# A nanobody against a DUF4911 domain-containing protein

The target was a DUF4911 domain-containing protein from Nitrospinota.

Target sequence: MTTAPTETVQLRYEVETKDIAYIVSIFECYENFAIVRTIDRSRGWIELITAPHFVEETITMMKALASEISLRRIEDSES

Starting nanobody: QVQLQESGGGLVQAGGSLRLSCAASGSIFSLYAMGWYRQAPGKEREFVATILARGATLYADSVKGRFTISRDNAKNTVYLQMNSLKPEDTAVYYCAVLVALDEYGTDYEKYWGQGTQVTVSS

The two are predicted to dock like this:
């Protein structure tokens, strides 16, 4: 079992598939140190991988995006 | 091809104000995000502010309440109004824009300005 790098936080969202590239491009553009990973493309499930220090900024960026595109945070009920 | 023209930097006293602008020109299908980064000597480049295609704004905590980002879509121009400037705001400020390369938004390109110096004296 490969251990992940320490001190990362995963934030999960459901988005429309057409908006995934836009979201990826935003995080690449602004270097918030969050990496976007697609969990399930057909369901529009993505994961933002970020350092604990940047969690609040990442959430704030996603809230701003929510005012422009359809997205919602997925609760991690299976953790 | 996209070109960025930055202006508005300079020297200002603490407590003062400056307004930066960045105009994008060239073959632009759509401007999806426009914003600013800054880099002070000996420090890593840091995010300052961005404004998204429909007007949503984001700010770094260090500038909230003092800086205001806005855009004029007719001119493809982003502005950063910097008020209540502090010596720690001294940095080179870089405009960054995210340009859509097709009508469906499936291909994007980031462009950077050359940077403009902001110096805040105490």
């Amino acid at each position: 079992m490969t251990t992940a790098p320490t001190e990362t936080v995963q934030l999960r969202y459901e988005v429309e598939t057409k908006d995934i590239a836009y979201i990826v491009s935003i995080f690449e553009c602004y270097e918030n140190f969050a990496i976007v990973r697609t969990i399930d493309r057909s369901r529009g499930w993505i994961e933002l991988i970020t350092a604990p220090h940047f969690v609040e900024e990442t959430i704030t960026m996603m809230k701003a995006l929510a005012s422009e595109i359809s997205l919602r945070r997925i609760e991690d009920s299976e953790s | 091809q996209v070109q960025l023209q930055e202006s508005g930097g300079g020297l200002v006293q603490a407590g003062g104000s400056l307004r930066l602008s960045c105009a994008a020109s060239g073959s632009i299908f759509s401007l999806y995000a426009m914003g600013w980064y800054r880099q002070a000597p000996g420090k890593e480049r840091e995010f300052v502010a961005t404004i998204l295609a429909r007007g949503a704004t984001l700010y770094a905590d260090s500038v909230k309440g003092r800086f205001t980002i806005s855009r004029d879509n007719a001119k493809n121009t982003v502005y950063l109004q910097m008020n209540s400037l502090k010596p720690e705001d001294t940095a080179v400020y870089y405009c960054a824009v995210l340009v859509a390369l097709d009508e469906y938004g499936t291909d994007y390109e980031k462009y950077w300005g050359q940077g403009t110096q902001v110096t805040v004296s105490s």

The site was mostly helical. One stretch of the target, from Lys18 to Cys29, led into a loop bearing Tyr30 and Glu31, and another ran from Glu57 to Glu68. Residues are numbered sequentially along each chain, rather than by an antibody convention.

Every structure and outcome here came from a model's predictions, with nothing measured at the bench. Each candidate carried one substitution in the nanobody and was compared with the template, the best design up to that point.

## 1. L98I

L98I, in CDR3, left computed binding about level. Isoleucine lay against the target's Ser25, Ile26 and Cys29, as leucine had, and the binder's Tyr108 added a contact with Glu28. The two equally sized hydrophobic side chains seemed interchangeable in this setting, and the template stayed.

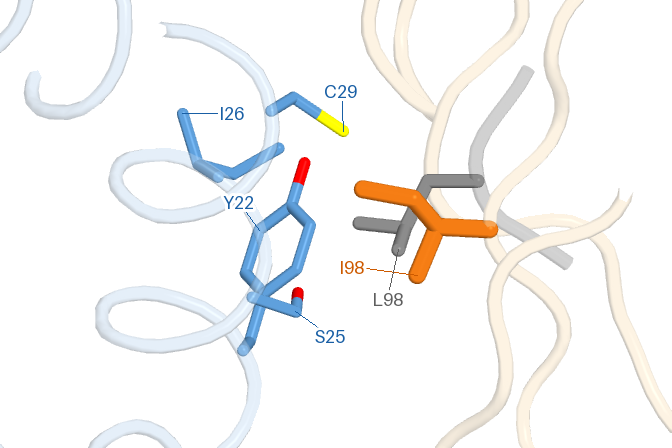
L98I beside the target's Tyr22, Ser25, Ile26 and Cys29, with the old side chain gray, the new one orange and target residues blue. In every panel, a dashed line is a polar contact in that particular model; the text counts only contacts that most of the models share.

## 2. L52R

With L52R, in CDR2, the nanobody was far less likely to bind, by the model. Leucine had rested on the target's Ala64, Leu65 and Glu68, whereas the arginine variant could not be placed reliably. Despite the nearby glutamate, a long, charged side chain probably suited this largely nonpolar patch poorly.

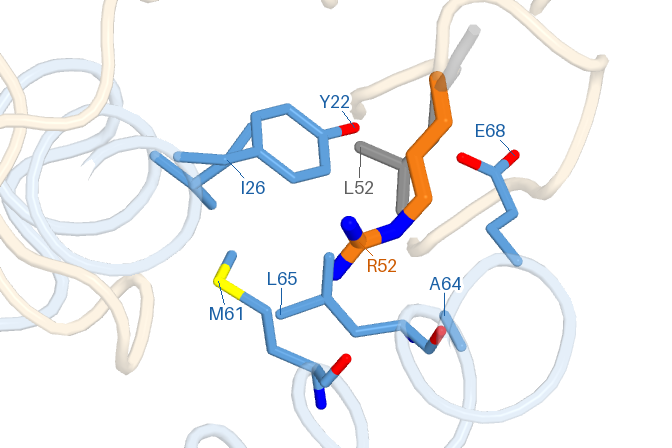
L52R laid onto the earlier pose, with the target's Ala64, Leu65 and Glu68 among the residues drawn.

## 3. G55A

Computed binding went down with G55A. The backbone of this CDR2 glycine had hydrogen-bonded to the target's Glu68, and with alanine the model settled on no dependable arrangement. The loop may have needed backbone angles that glycine adopts easily and alanine does not.

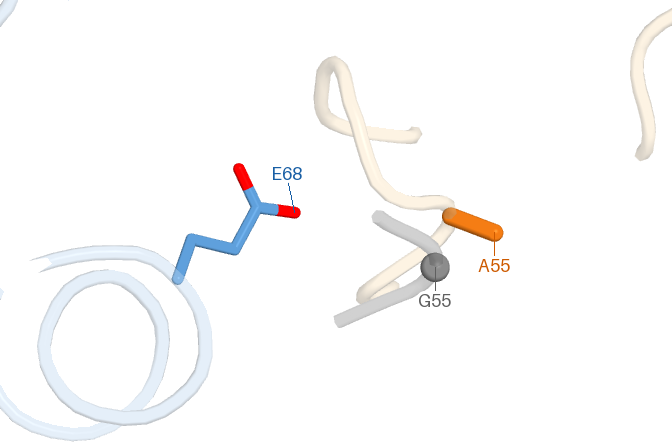
G55A shown with the target's Glu68.

## 4. G35F

G35F, in CDR1, raised computed binding. Glycine had only grazed the target's Tyr30, but the phenylalanine ring reached Ile26, Cys29 and Tyr30, plausibly filling a hydrophobic gap. The binder's Leu52 also gained Met61, while its Tyr37 and Thr50 stopped nestling against Tyr30 and its Leu98 lost Ile26. This candidate became the template.

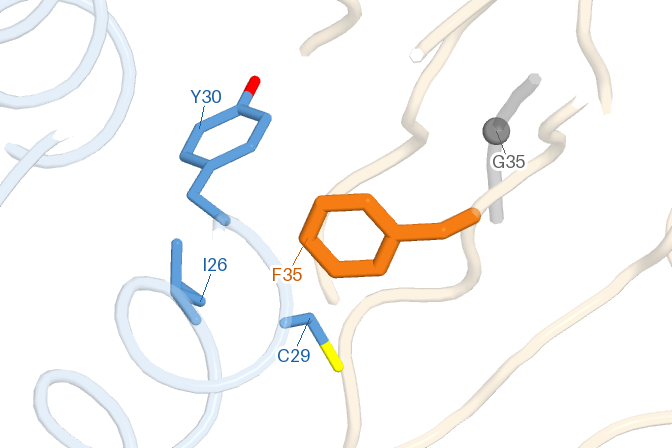
G35F beside the target's Ile26, Cys29 and Tyr30.

## 5. F29G

F29G, also in CDR1, sent computed binding sharply up. Neither residue kept any regular contact with the target, so the effect was presumably indirect, perhaps through the loop's shape.

Elsewhere, the binder's Leu58 gained the target's Tyr30 and Leu98 regained Ile26. Phe35 lost Tyr30, Leu52 lost Met61, and Ala53 lost a backbone hydrogen bond to Tyr22. These shifts did not readily explain so large a gain. The new template carried F29G+G35F.

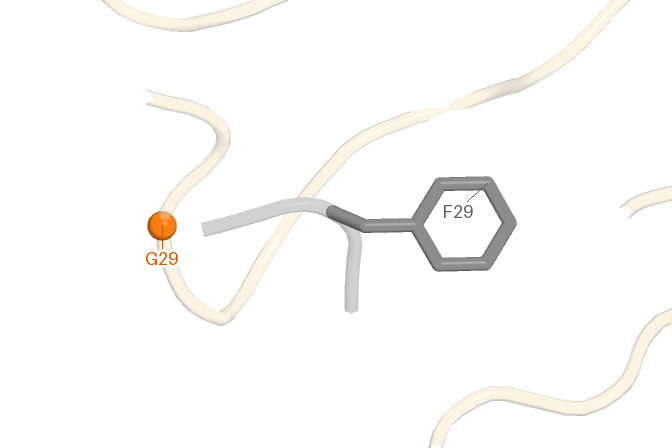
F29G with the old binder laid onto the new pose and no target residue near enough to draw.

## 6. L98Y

L98Y made the nanobody much less likely to bind, by the model. In this template, leucine touched the target's Tyr22, Ser25, Ile26 and Cys29. Tyrosine gave up Tyr22 and reached Glu28, while the binder's Phe35 picked up Ile26. The larger ring with its polar hydroxyl probably fitted this helix face less well.

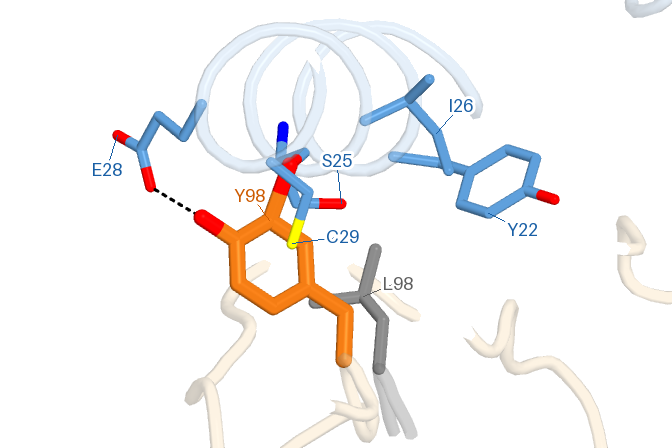
L98Y with the target's Tyr22, Ser25, Ile26, Glu28 and Cys29.

## 7. F35G

Computed binding fell steeply with F35G, which restored the original glycine. The ring's contact with the target's Cys29 was removed, and the model no longer positioned the nanobody with any certainty. Gly29 apparently could not make up for the missing phenylalanine, so the template kept both.

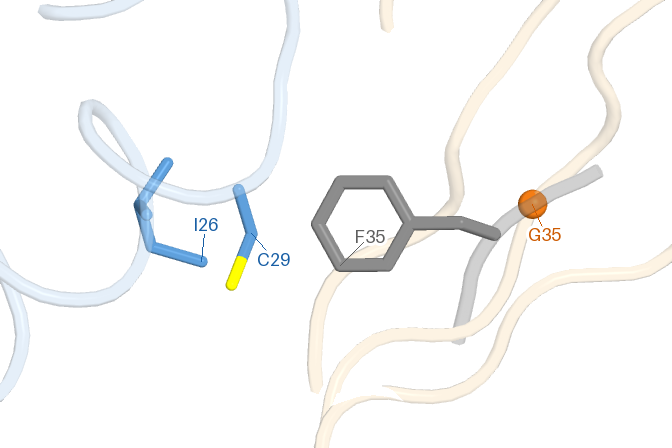
F35G near the target's Ile26 and Cys29.

## 8. L98W

L98W brought a large drop in computed binding. Tryptophan held the target's Ser25 and Cys29 but lost Tyr22 and Ile26, and the binder's Tyr108 came away from Ala21 and Tyr22. Phe35 gained Ile26 and Tyr30, and Ala53 recovered its backbone bond to Tyr22, without offsetting the drop. As with tyrosine, an aromatic side chain seemed too bulky here.

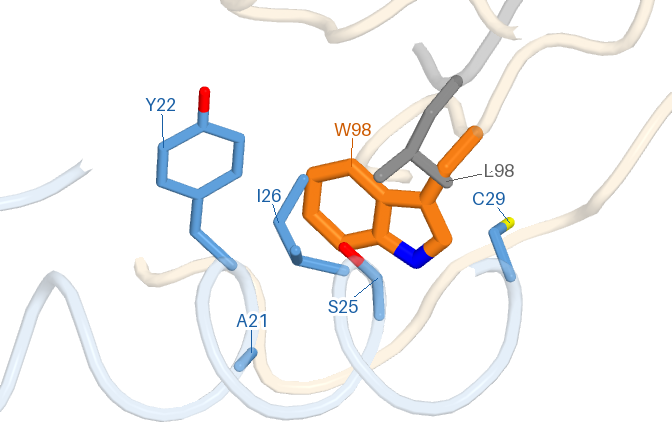
L98W beside the target's Ala21, Tyr22, Ser25, Ile26 and Cys29.

## 9. L58V

By the model, L58V in CDR2 made the nanobody more likely to bind. Valine met the same target residues as leucine: Tyr30, Thr60 and Met61. The contacts therefore offered no explanation, although a shorter, less flexible side chain may have sat more neatly among them. The template now carried F29G+G35F+L58V.

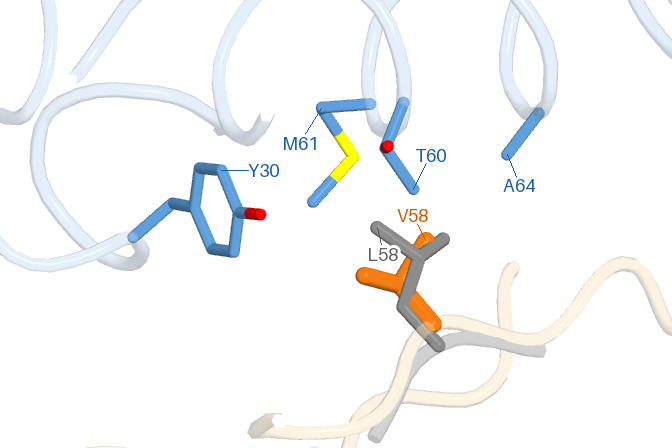
L58V with the target's Tyr30, Thr60, Met61 and Ala64.

## 10. F35G

F35G, made this time on the Val58 template, lowered computed binding greatly. The contact with the target's Cys29 disappeared, and glycine only brushed Tyr30. The binder's Tyr37 and Thr50 returned to Tyr30, Thr50 with a hydrogen bond, but Val58 lost that residue and Phe47 lost both its packing and its backbone bond with Glu31. The ring thus seemed to influence how its neighbors met the target loop.

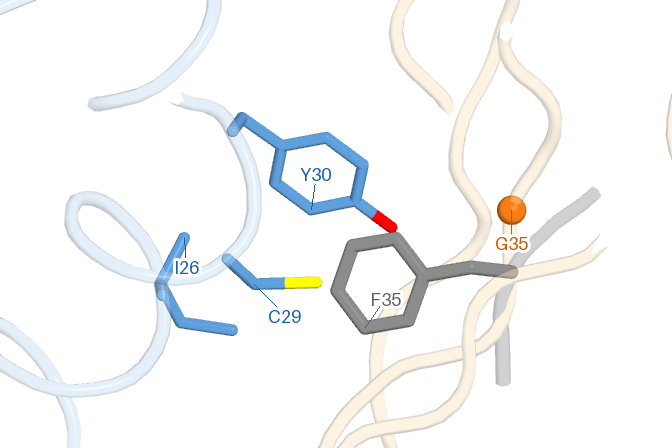
F35G near the target's Ile26, Cys29 and Tyr30.

## 11. L52I

Computed binding declined with L52I. Isoleucine kept the target's Ala64, Leu65 and Glu68, and the binder's Tyr32 gained Tyr22, so no lost contact accounted for the result. Isoleucine branches closer to the backbone than leucine and may have matched the patch less closely.

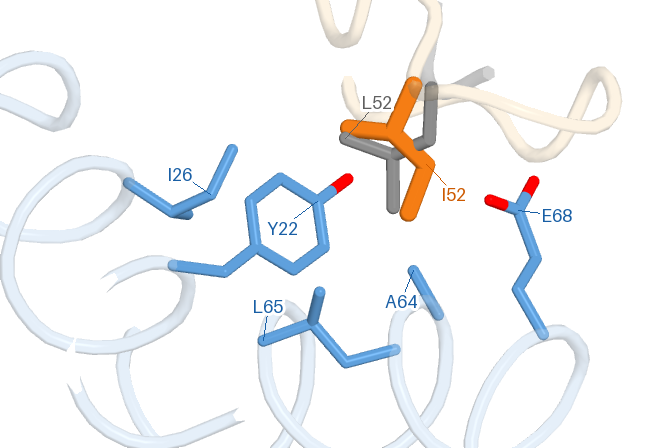
L52I with the target's Tyr22, Ile26, Ala64, Leu65 and Glu68.

## 12. L52E

L52E left the nanobody far less likely to bind, by the model. The pose changed, and glutamate lay against the target's Tyr22 instead of Ala64, Leu65 and Glu68. Repulsion from Glu68 may have contributed, but arginine had also fared badly, which suggested that either charge was a poor replacement for leucine's hydrophobic fit.

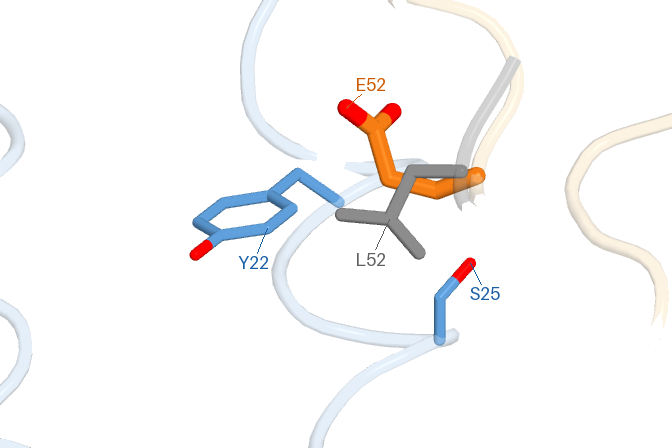
L52E with the old binder laid onto the new pose, near the target's Tyr22 and Ser25.

## 13. R54Y

With R54Y, in CDR2, computed binding went down markedly. Tyrosine preserved both the backbone hydrogen bond and the close contact with the target's Glu68, and the binder's Phe35 gained Ile26. The contacts did not explain the fall. One possibility was the loss of arginine's positive charge beside an acidic residue.

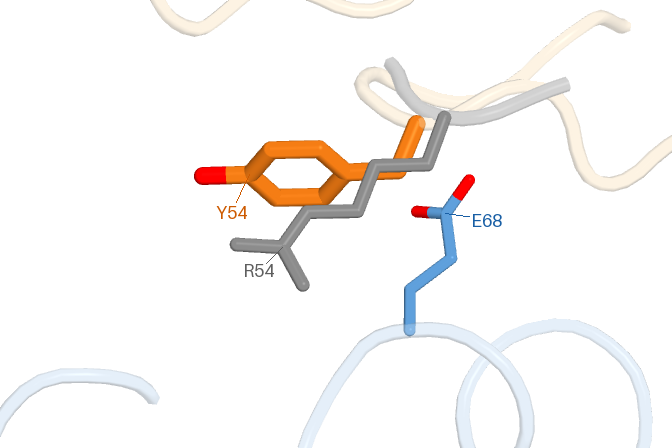
R54Y beside the target's Glu68.

## 14. F35W

F35W cut computed binding heavily. Tryptophan retained the target's Cys29 and added Tyr30, while the binder's Tyr32 gained Tyr22, so extra contacts did not mean a better design. Taken with the glycine results, this suggested a space that one ring filled well and a double ring crowded.

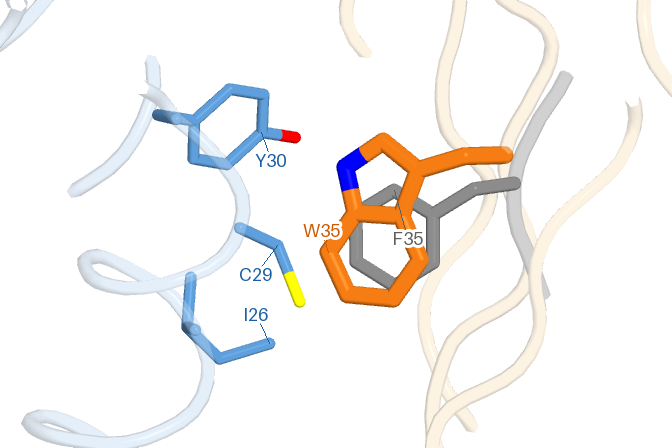
F35W with the target's Ile26, Cys29 and Tyr30.

## 15. T57I

Computed binding hardly moved with T57I, in CDR2. Threonine had only skimmed the target's Ala64, and isoleucine made no lasting contact, although the binder's Phe35 gained Ile26. The side chain probably contributed little to the interface, and the template kept threonine.

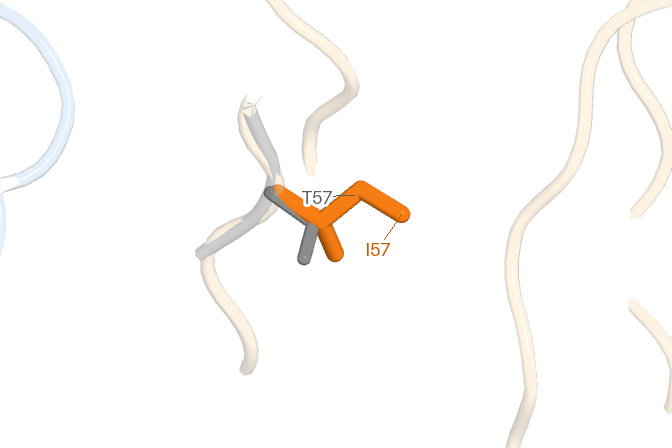
T57I, with no target residue close enough to draw.

## 16. L98I

On the current template, L98I reduced computed binding. Both side chains lay against the target's Ser25, Ile26 and Cys29, and the binder's Tyr32 gained Tyr22, leaving no obvious cause. The same substitution had been neutral in the starting nanobody, so the intervening changes may have made this position more sensitive to shape.

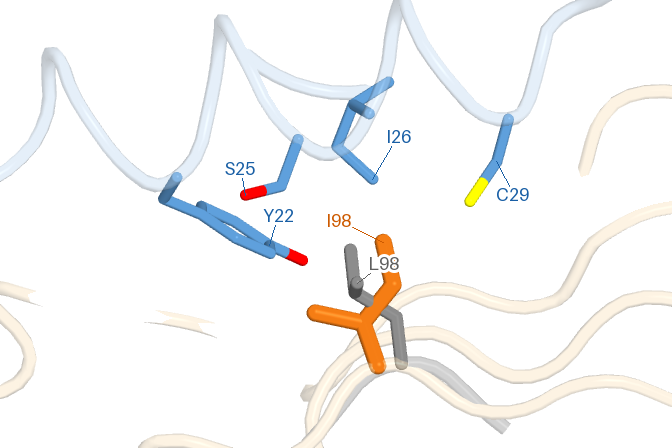
L98I beside the target's Tyr22, Ser25, Ile26 and Cys29.

## 17. G55N

G55N left the nanobody about as likely to bind, by the model. Asparagine maintained the backbone hydrogen bond to the target's Glu68. It adopts glycine-like turn angles more readily than alanine does, which could explain why the two replacements differed. The template was unchanged.

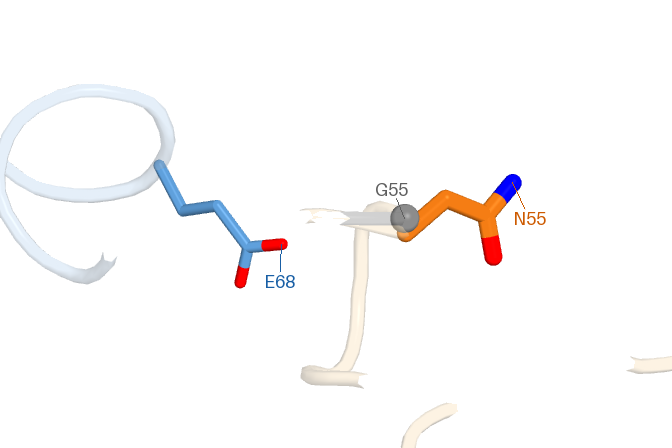
G55N shown with the target's Glu68.

## The final design

The best design was candidate 9, carrying F29G+G35F+L58V. Its interface was predicted with confidence, and by the model it was far more likely to bind than the starting nanobody.

Final nanobody: QVQLQESGGGLVQAGGSLRLSCAASGSIGSLYAMFWYRQAPGKEREFVATILARGATVYADSVKGRFTISRDNAKNTVYLQMNSLKPEDTAVYYCAVLVALDEYGTDYEKYWGQGTQVTVSS

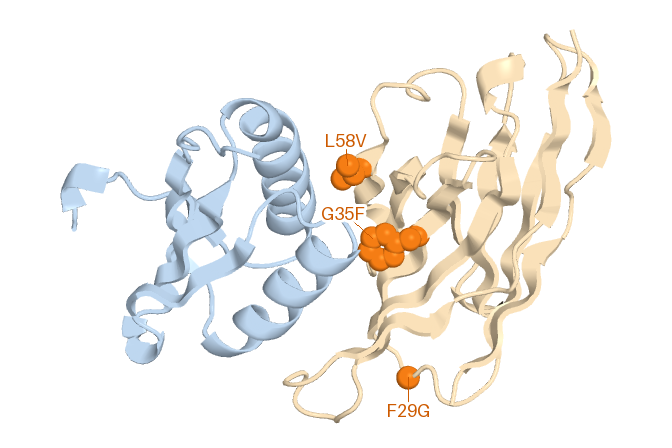
The whole final complex, with the target pale blue, the binder pale orange and side chains that differ from the start as orange spheres.

## What this target wants from a binder

The predictions favored hydrophobic side chains of particular sizes: the binder's Phe35 against the target's Cys29, Leu98 against Ser25, Ile26 and Cys29, Leu52 against Ala64, Leu65 and Glu68, and Val58 against Tyr30, Thr60 and Met61. They also favored glycine over phenylalanine at binder position 29, away from the interface.

The target's Glu68 received backbone hydrogen bonds from binder residues 53 to 56. In that loop, the model preferred arginine to tyrosine at 54 and accepted glycine or asparagine at 55.

Other contacts were never tested by substitution. The binder's Tyr37 hydrogen-bonded to the backbone of Cys29, Lys110 lay against Cys29, Phe47 met Tyr30 and Glu31, and Tyr108 covered Ala21, Tyr22 and Ser25. Its Asp61 remained near the target's like-charged Glu57.

The predictions argued against either charge at binder position 52, aromatic bulk at 98, glycine or tryptophan at 35, and alanine at 55. In the final template, even isoleucine in place of leucine at 52 or 98 lowered computed binding, so the model appeared to favor exact shape as well as hydrophobicity.